Interviewer: The target is HpaR, the homoprotocatechuate degradation operon regulator from Alphaproteobacteria: MALLRAREVIMTHFRPMLARHDITEQQWRVLRVLAESGPLEATELANRASILPPSLTRIIKTMEERRFISRNKVKGDGRRARLAIRSAGLALIEDLSPERTAIYEAIEHRYGAEQQERLLDLLESLIQTESSTDQS

The starting antibody Fv, numbered sequentially along each chain (H: and L:, with target residues unprefixed), is: VH: QVQLQQSGSEMARPGASVKLPCKASGDSSTNYFMHWVKQRHGHGPEWIGNIYVSPAYTNYAEKFKNKVTLTVDRSSRTVYMHLSRLTSEDSAVYYCTRSAYEINFDYWGQGTSLTVSS VL: DILMTQTPLSLPVSLGDQASISCRSSQNDDYDNGNNFLEWYLQRPGQSPKLLIYKVSNRYSGVPDRFSGSGSGTDFTLKISRVEAEDLGIYYCFQDFNDIYTFGGGTKLEIK

In silico complex, binder last:
């Protein structure tokens, strides 16, 4: 319950930014994952973006229509397709960058840089511990 | 109300370089791509490349990668297309055109006529 | 590299005729998205091109409804139901295929 509440409190700062650019949280996560990792198959994208596969199918369709991402066929393997970020998707990430940075800086100022660093370390530790358990 | 202002005519000698301006006015937006299009007399247009104004990302058609460089001066709201090692094949009208994400090329400059001759 | 092939190269008409212009993309990617970013432009002598149709079939603001676009896959058509004098000029198709931007060679619509 605490994790869900903390997430919601933090996300209230970002939602106005996303709404002004007419994108959702999930669309933004897809863009960030593809920009960082390069082309991915849908299963891996769903995993890295923490999006359920049925939801991702709809999100991909919308983002392709808006020219943010494309679907590319892998040469020599007709069954594999990779999702990749397009120029418009990269431009949107850069448009958001100043606002995102300002929001993070304000949160850091209010919460305290040292406290924030400790929290991030604890969250990363939790993620590493429970990710290993999920594979068993 | 968006206007794209280009120079009317440019002359150059073979082997020289030229810098073609495209100045945007009519709104304060920085969220757009500026595209460049070459059209030789009696031929169809060719897409050269684009630049996202802030921050500057560039993409070029393969044919033009070693010929063209796009830059932007944000203070003057002007995009420049730099053409190098000019030949007579570079004689053409060069258009700038602006796009958002969904509709390409709804605002065009009048074009700059470049003549390369000795 | 993508090639956009237009036919015919020249289309002589009488005013009031129906006109039909074809465009074919050399793209061979058979991927499963129905999104075709195909556009039609009209260029009159001494002018910049003007956008008529975007996303295959959508008329741009202010374009008369006598213009219609259709097609799918690699084959696209522009139709003009009743040609008027203002419609004369050169028509270009244009495709954005995964950040590859290509114009067709053009079709001149002219009076017989």
């Amino acid at each position: 319950m605490a994790l869900l509440r903390a997430r919601e409190v933090i996300m209230t700062h970002f939602r106005p930014m996303l709404a002004r650019h007419d994108i959702t949280e999930q669309q933004w996560r897809v863009l960030r994952v593809l920009a960082e990792s390069g082309p991915l198959e849908a299963t891996e994208l769903a995993n890295r973006a923490s999006i359920l596969p049925p939801s991702l199918t709809r999100i991909i369709k919308t983002m392709e229509e808006r020219r943010f991402i494309s679907r590319n066929k892998v040469k020599g393997d007709g069954r594999r397709a990779r999702l990749a970020i397009r120029s418009a998707g990269l431009a949107l990430i850069e448009d958001l960058s100043p606002e995102r940075t300002a929001i993070y800086e304000a949160i850091e100022h209010r919460y305290g840089a040292e406290q924030q660093e400790r929290l991030l370390d604890l969250l990363e530790s939790l993620i590493q511990t429970e990710s290993s358990t999920d594979q068993s | 109300q968006v206007q794209l202002q280009q120079s009317g005519s440019e002359m150059a000698r073979p082997g020289a370089s030229v810098k073609l301006p495209c100045k945007a006015s009519g709104d304060s937006s920085t969220n757009y791509f500026m595209h460049w299009v070459k059209q030789r007399h009696g031929h169809g247009p060719e897409w050269i490349g684009n630049i996202y104004v802030s921050p500057a990302y560039t993409n070029y058609a393969e044919k033009f990668k070693n010929k063209v460089t796009l830059t932007v001066d944000r203070s003057s709201r002007t995009v420049y297309m730099h053409l190098s090692r000019l030949t007579s094949e570079d004689s053409a009208v060069y258009y700038c055109t602006r796009s958002a994400y969904e509709i390409n090329f709804d605002y065009w400059g009048q074009g700059t006529s470049l003549t390369v001759s000795s | 590299d993508i090639l956009m092939t237009q036919t015919p190269l020249s289309l002589p008409v009488s005013l009031g005729d129906q006109a039909s212009i074809s465009c074919r993309s050399s793209q061979n990617d058979d991927y499963d998205n129905g999104n075709n970013f195909l556009e039609w432009y009209l260029q009159r002598p001494g002018q910049s091109p003007k956008l008529l149709i975007y996303k295959v079939s959508n008329r741009y603001s202010g374009v008369p409804d006598r213009f219609s676009g259709s097609g799918s896959g690699t084959d696209f058509t522009l139709k003009i139901s009743r040609v008027e004098a203002e419609d004369l000029g050169i028509y270009y198709c244009f495709q954005d295929f995964n950040d590859i931007y290509t114009f067709g060679g053009g079709t001149k619509l002219e009076i017989k």

All structures and binding effects here are computed, not measured.

The first design is H:Asn59→Asp/H:Glu102→Ser. H:Asn59 hydrogen-bonds to Ser87, and the H:Glu102 backbone to Arg67. Is binding increased, decreased or unchanged?

Designer: Predicted to be about unchanged, so the starting design remains the reference. H:Asp59 lets go of Ser87, suggesting that bond is dispensable. H:Ser102 keeps the backbone bond, which needs no particular side chain.

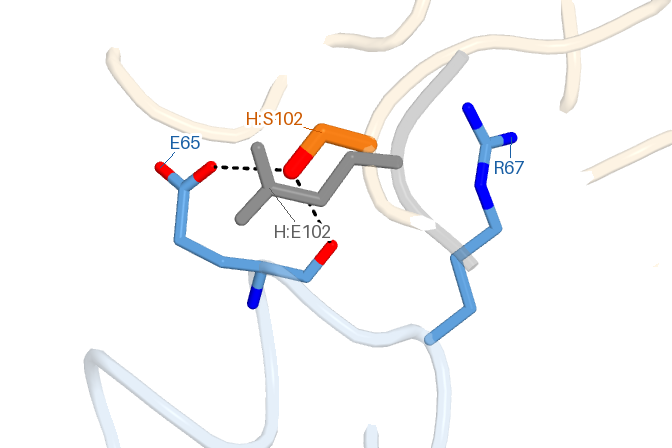
H:Glu102→Ser near Glu65 and Arg67, with the old binder overlaid on the new pose (old side chain gray, new orange, target blue). The close-ups each come from a single predicted structure, whose polar contacts are dashed; only those that persist from model to model count as bonds in the text.

Interviewer: In H:Phe33→Gly/H:Tyr101→Glu, the phenylalanine rests against Ser87 and Ala88, while the tyrosine contacts Phe68 and Ala88 and bonds to Arg67 through its backbone. Is the interaction reinforced?

Designer: Yes, in the prediction, and this becomes the reference. H:Glu101 keeps the backbone bond and forms a salt bridge with Arg66. H:Gly33 makes no lasting contact, but H:Tyr52 now reaches Ser87 and Ala88, and H:Ser54 hydrogen-bonds to Asp95. Removing bulk may let those neighbors settle closer, though neither mutation is isolated.

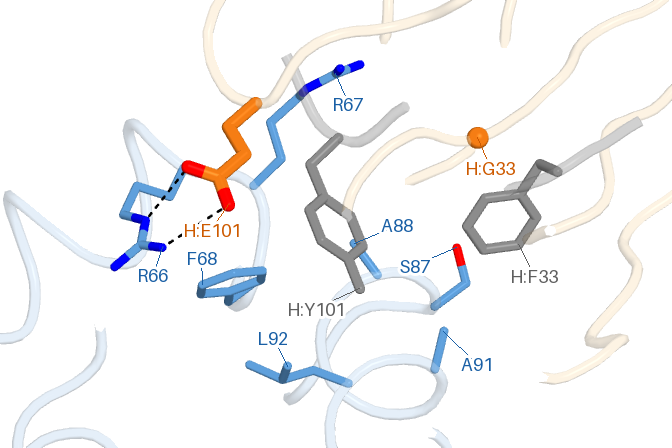
H:Phe33→Gly/H:Tyr101→Glu with Arg66, Arg67, Phe68, Ser87 and Ala88.

Interviewer: Consider H:Ser99→Pro/L:Asp30→Tyr/L:Asp96→Arg/L:Tyr101→Phe. L:Asp96 forms salt bridges with Arg67 and Arg86, L:Tyr101 grazes both, H:Ser99 grazes Arg67, and L:Asp30 pairs backbones with Lys75. What's the likely effect?

Designer: A large predicted loss, with no reliable bound structure. Placing arginine between two target arginines probably turns attraction into repulsion, although the other mutations may contribute.

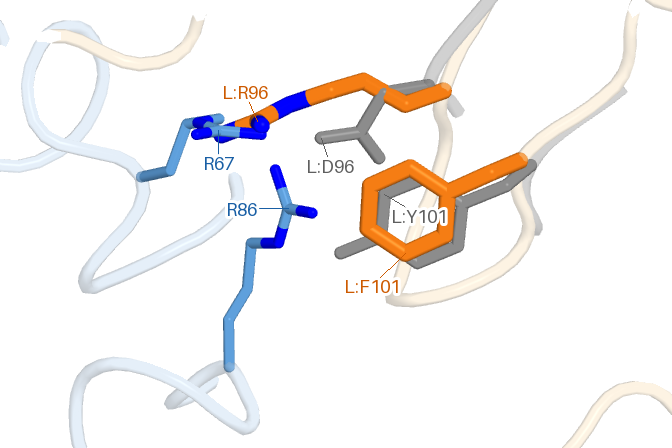
L:Asp96→Arg/L:Tyr101→Phe overlaid on the reference pose, beside Arg67 and Arg86.

Interviewer: In H:Tyr57→Phe/L:Asp29→Tyr/L:Lys55→Asn, H:Tyr57 lies against Ser87 and Leu90, L:Asp29 brushes Lys75, and L:Lys55 brushes Glu65. Does this retain, exceed or fall short of the reference's binding?

Designer: It is predicted to fall far short. H:Phe57 adds Ala91, and Arg67 trades its bond to H:Ala100 for H:Glu102 and L:Glu39. However, L:Tyr29 finds no partner, L:Asn55 only skims Arg67, and L:Phe37 leaves Glu65. Removing a positive charge near Glu65 may be costly.

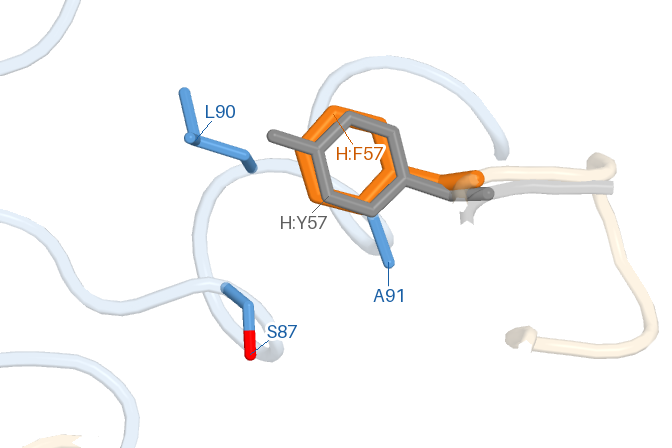
H:Tyr57→Phe with Ser87, Leu90 and Ala91.

Interviewer: How would you classify H:Tyr52→Asp/H:Tyr57→Thr/L:Asp32→Glu? Together the tyrosines cover Ser87, Ala88, Leu90 and Ala91, and L:Asp32 pairs backbones with Lys73.

Designer: Predicted binding is greatly decreased. L:Glu32 keeps its bond, but both heavy-chain replacements merely graze Ala91. Short polar side chains probably cannot cover this largely nonpolar helix surface as rings do.

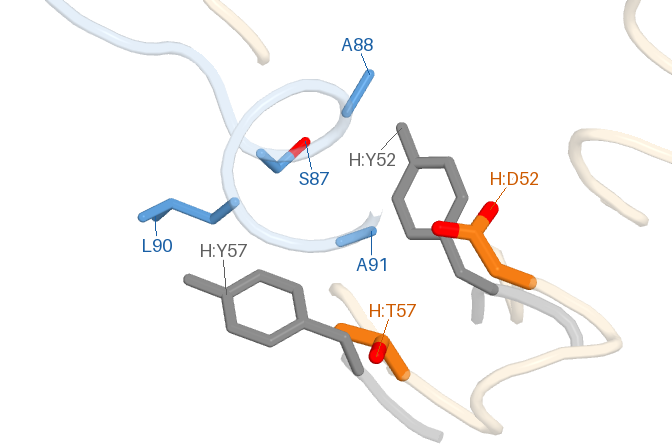
H:Tyr52→Asp/H:Tyr57→Thr with Ser87, Ala88, Leu90 and Ala91.

Interviewer: Does H:Ala100→Ser/H:Asn104→Ser/L:Tyr31→Phe reinforce the interaction? H:Asn104 and the H:Ala100 backbone hydrogen-bond to Arg67, and L:Tyr31 sits against Asn72 and Val74.

Designer: No, it is modelled as about the same, and the reference stays. H:Ser104 keeps its bond, H:Ser100 loses contact, and L:Phe31 only skims Arg71 and Lys73. New links from H:Glu102 and L:Glu39 to Arg67, and from H:Tyr57 to Ala91, may compensate.

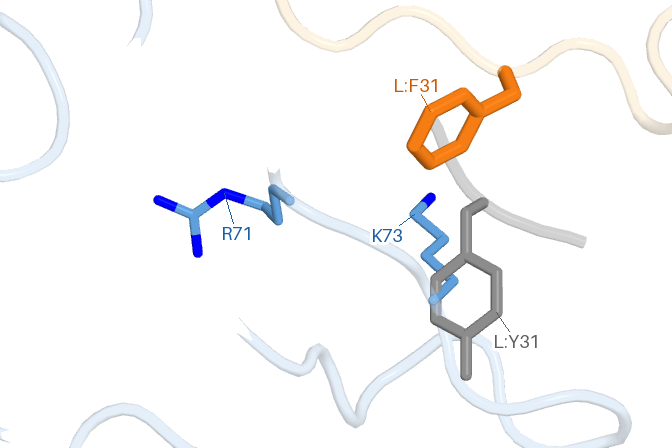
L:Tyr31→Phe near Arg71 and Lys73, with the old binder overlaid on the new pose.

Interviewer: What should we expect from H:Glu102→Asp/H:Asn104→Lys? The glutamate sits near the similarly charged Glu65, and the asparagine bonds to Arg67.

Designer: A predicted loss in binding. Both new residues touch Arg67 only lightly, although H:Tyr57 gains Ala91 and L:Asn98 bonds to Ser70. Lysine cannot accept a hydrogen bond from arginine and shares its charge, which plausibly explains the drop.

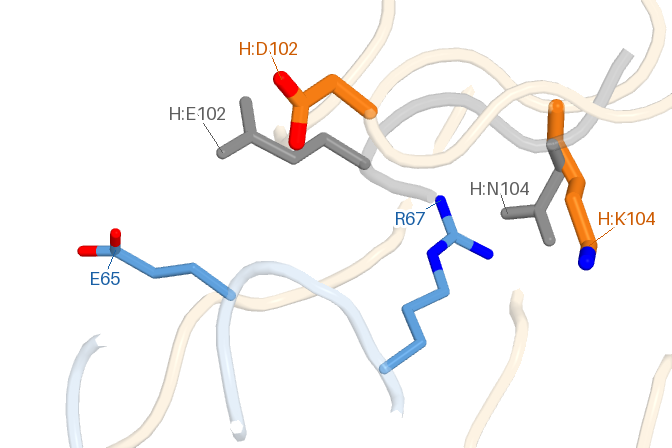
H:Glu102→Asp/H:Asn104→Lys with Glu65 and Arg67.

Interviewer: Take H:Asn31→Tyr/H:Ser54→Tyr/H:Ser99→Pro/L:Asp99→Thr. H:Asn31 has no stable partner, H:Ser54 bonds to Asp95, and H:Ser99 grazes Arg67. L:Asp99 makes a salt bridge with Arg86 and hydrogen bonds with Ser87. How does this compare with the reference?

Designer: Its computed binding falls far short, and no convincing complex emerges. Threonine cannot replace the salt bridge to Arg86, a plausible cause that these simultaneous changes leave unproven.

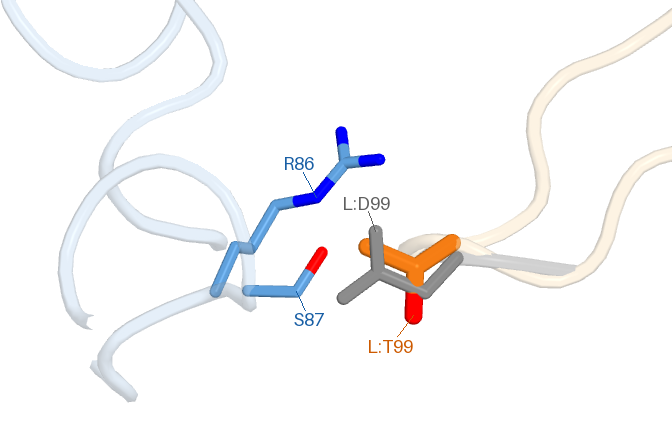
L:Asp99→Thr overlaid on the reference pose, beside Arg86 and Ser87.

Interviewer: In H:Thr30→Leu/H:Ser99→Pro/H:Glu101→Met/H:Ile103→Ala, the threonine brushes Asp95 and the serine Arg67. H:Glu101 pairs with Arg66, and both it and H:Ile103 bond to Arg67 through their backbones. Does binding rise, fall or hold?

Designer: It is predicted to fall. H:Ala103 keeps its bond and H:Pro99 still grazes Arg67, but H:Leu30 loses contact, H:Met101 only skims both arginines, and H:Asn104 releases Arg67. A looser hold by this loop probably outweighs new contacts with Ala91 and Ser70.

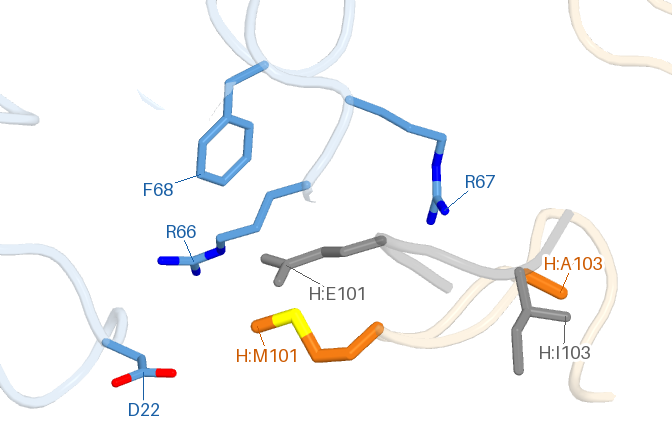
H:Glu101→Met/H:Ile103→Ala with Asp22, Arg66, Arg67 and Phe68.

Interviewer: H:Glu101→Val/L:Asp30→Glu changes that same partner of Arg66 and Arg67, plus the backbone partner of Lys75. Is the interaction strengthened?

Designer: No, predicted binding stays about level, so the reference is kept. H:Val101 still lies against Arg66 and bonds to Arg67, L:Glu30 only brushes Lys75, and H:Tyr57 gains Ala91. The Arg66 salt bridge therefore seems optional.

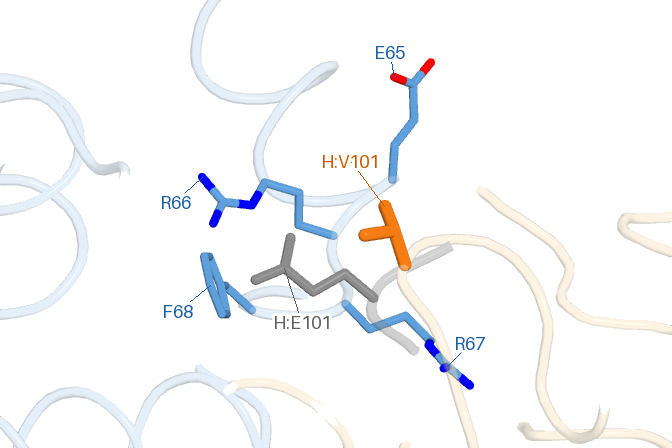
H:Glu101→Val with Glu65, Arg66, Arg67 and Phe68.

Interviewer: What's the likely effect of H:Tyr52→Gln/H:Ser54→Lys/L:Asp99→Leu? The tyrosine covers Ser87, Ala88 and Ala91, the serine bonds to Asp95, and the aspartate holds Arg86 and Ser87.

Designer: A large computed loss, without a trustworthy bound arrangement. Removing both a ring and a charge partner around Ser87 probably strips away too much, consistent with the earlier designs that replace either.

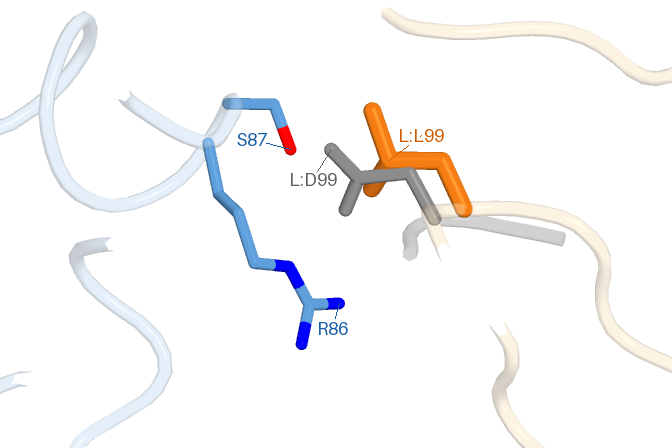
L:Asp99→Leu overlaid on the reference pose, beside Arg86 and Ser87.

Interviewer: In H:Tyr57→Phe/H:Asn104→Ser/L:Asp30→Val, the tyrosine contacts Ser87 and Leu90, the asparagine bonds to Arg67, and the aspartate pairs backbones with Lys75. Does this match, exceed or trail the reference?

Designer: It exceeds it in predicted binding and becomes the reference. H:Phe57 adds Ala91, and H:Ser104 holds Arg67, which gains a salt bridge with L:Glu39 but loses H:Ala100. L:Val30 gives up Lys75, and L:Tyr31 shifts from Asn72 to Arg71 and Ala81. Both heavy-chain mutations appear earlier without a gain, so the valine or the combination may matter.

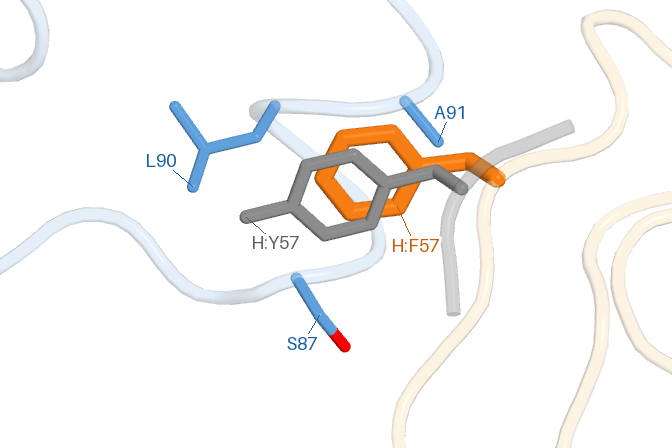
H:Tyr57→Phe beside Ser87, Leu90 and Ala91.

Interviewer: How would you classify H:Gly33→Trp/L:Tyr31→Val? The glycine has no lasting contact, and the tyrosine rests on Arg71 and Ala81.

Designer: Predicted binding is decreased. The antibody sits differently, with H:Trp33 against Pro39 and bonded to the Ile85 backbone, while L:Val31 is disengaged. Losing the tyrosine may remove an anchor, or tryptophan may force the shift in this setting.

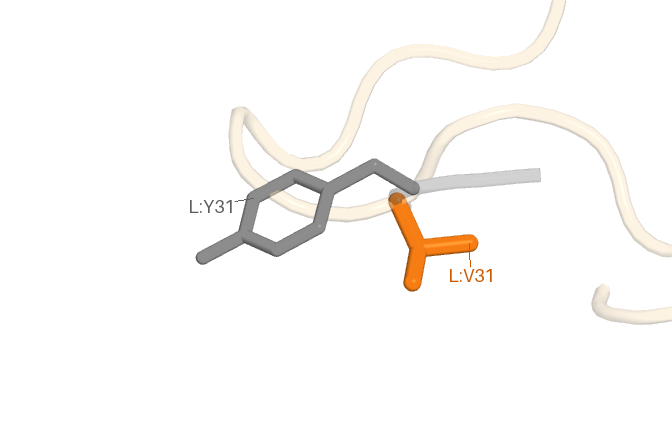
L:Tyr31→Val, with the old binder overlaid on the new pose and no target residue close enough to draw.

Interviewer: Is binding reinforced by H:Pro55→Ile/L:Asn33→Asp/L:Asn36→Ile? H:Pro55 contacts Ala91, Glu94 and Asp95, L:Asn33 hydrogen-bonds to Glu64, and L:Asn36 has no regular partner.

Designer: No, it is predicted to be undermined. H:Ile55 keeps proline's contacts, but L:Asp33 and L:Asn35 both leave Glu64, and H:Ser54 loses Asp95. L:Ile36 remains uninvolved. Repulsion between the new aspartate and Glu64 is a likely contributor.

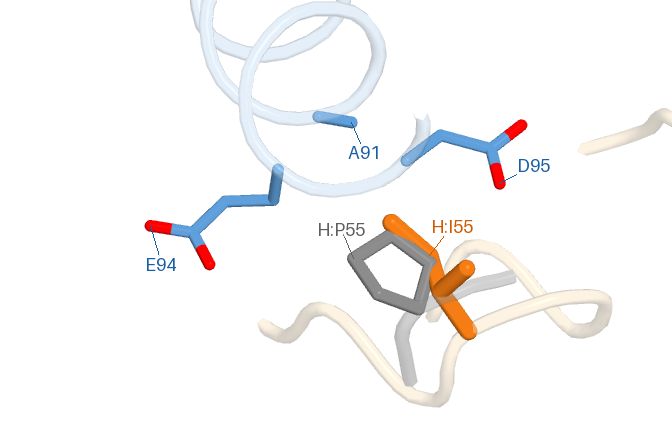
H:Pro55→Ile with Ala91, Glu94 and Asp95.

Interviewer: In H:Ile103→Leu/H:Ser104→Arg/L:Tyr31→Arg, the isoleucine grazes Arg67, the serine bonds to it, and the tyrosine covers Arg71 and Ala81. What effect is likely?

Designer: A large predicted loss. H:Arg104 lies near the positive charges of Arg67 and Arg86, H:Leu103 loses contact, and L:Arg31 only skims the surface around Arg71. H:Tyr52 also loses a bond to Ser87, and L:Asn35 leaves Glu64. As with lysine, positive charge at H:104 appears unwelcome.

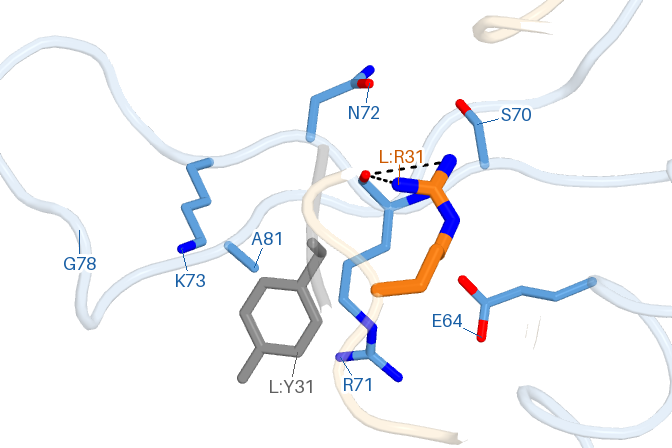
L:Tyr31→Arg with Glu64, Ser70, Arg71, Asn72 and Ala81.

Interviewer: H:Gly33→Trp/L:Asn33→Asp replaces the unengaged glycine and the asparagine bonded to Glu64. How does it stand against the reference?

Designer: It falls far short in the prediction, with no dependable bound structure. Repulsion from Glu64 may again contribute, but there are no contacts to confirm it.

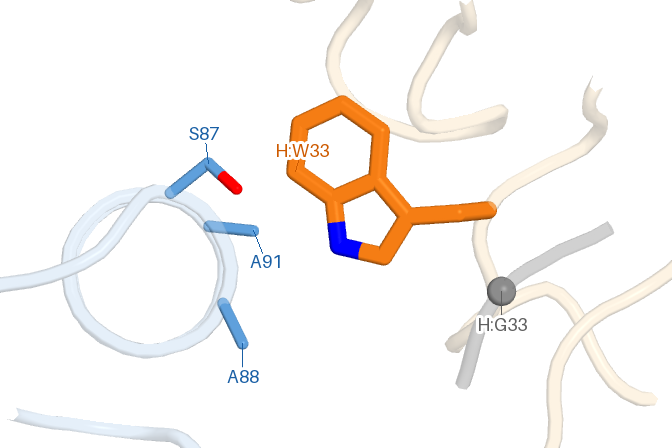
H:Gly33→Trp with Ser87, Ala88 and Ala91.

Interviewer: Consider H:Gly33→Trp/H:Pro55→Ile/H:Glu102→Leu/L:Gly34→Ser. Neither glycine has a stable partner, the proline contacts Ala91, Glu94 and Asp95, and the glutamate sits near Glu65. Is binding increased, decreased or unchanged?

Designer: Predicted binding is increased, making this the reference. H:Trp33 covers Ser87, Ala88 and Ala91, taking the first two from H:Tyr52, while H:Ile55 keeps proline's contacts. H:Leu102 lies against Glu65 and bonds to Arg67 through its backbone. L:Ser34 hydrogen-bonds to Lys61, and L:Tyr31 gains Asn72, Lys73 and the Arg79 backbone. Less repulsion and fuller packing may both help, but no single mutation earns the credit, and tryptophan's value seems to depend on its companions.

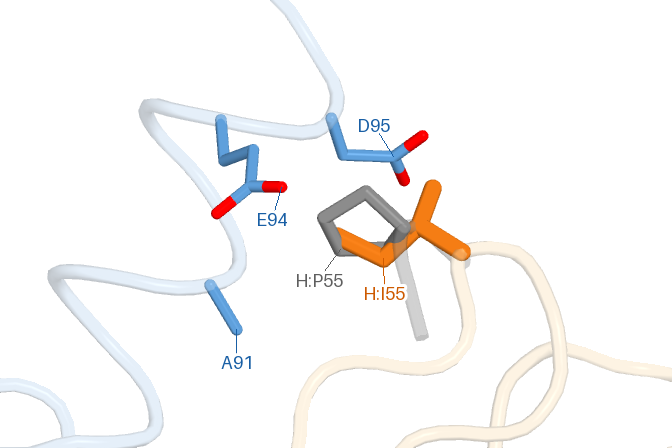
H:Pro55→Ile beside Ala91, Glu94 and Asp95.

Interviewer: Which design is best overall?

Designer: That one, with a confidently modelled interface and predicted binding far better than the start. It carries H:Phe33→Trp/H:Pro55→Ile/H:Tyr57→Phe/H:Tyr101→Glu/H:Glu102→Leu/H:Asn104→Ser/L:Asp30→Val/L:Gly34→Ser, and its sequence is: VH: QVQLQQSGSEMARPGASVKLPCKASGDSSTNYWMHWVKQRHGHGPEWIGNIYVSIAFTNYAEKFKNKVTLTVDRSSRTVYMHLSRLTSEDSAVYYCTRSAELISFDYWGQGTSLTVSS VL: DILMTQTPLSLPVSLGDQASISCRSSQNDVYDNSNNFLEWYLQRPGQSPKLLIYKVSNRYSGVPDRFSGSGSGTDFTLKISRVEAEDLGIYYCFQDFNDIYTFGGGTKLEIK

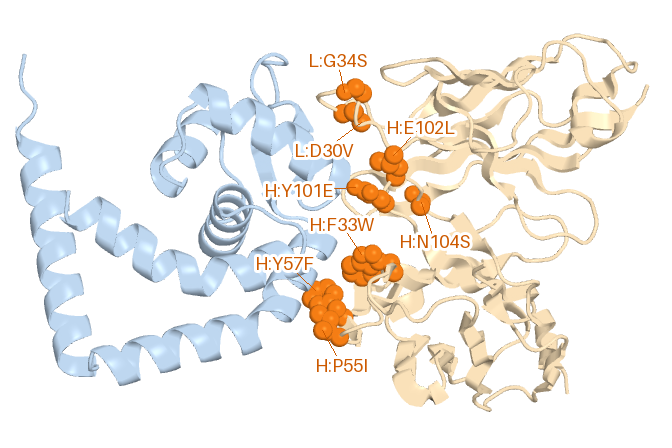
The final complex, with the target pale blue, the binder pale orange and side chains that differ from the start as orange spheres.

Interviewer: What does this target want from a binder?

Designer: The predictions favor acidic partners for Arg67 and Arg86, supplied by L:Glu39, L:Asp96 and L:Asp99, with a small, neutral hydrogen-bonding residue at H:104. Along the helix from Ser87 to Asp95, they favor aromatic and nonpolar cover: a ring at H:57, proline or isoleucine at H:55, and H:Tyr52 or, in a suitable combination, H:Trp33.

They also favor tyrosine at L:31 against Arg71 and its neighbors. Around Lys61, Glu64 and Glu65, the preferred design uses neutral hydrogen bonds from L:Ser34 and L:Asn35, salt bridges from L:Asp32 and L:Lys55, and packing from H:Leu102 and L:Phe37.

The predictions argue against positive charge at H:104 or L:96, an acid at L:33, removing the acid at L:99, and replacing both rings at H:52 and H:57 with short polar side chains, though each warning comes from mutations made in combination.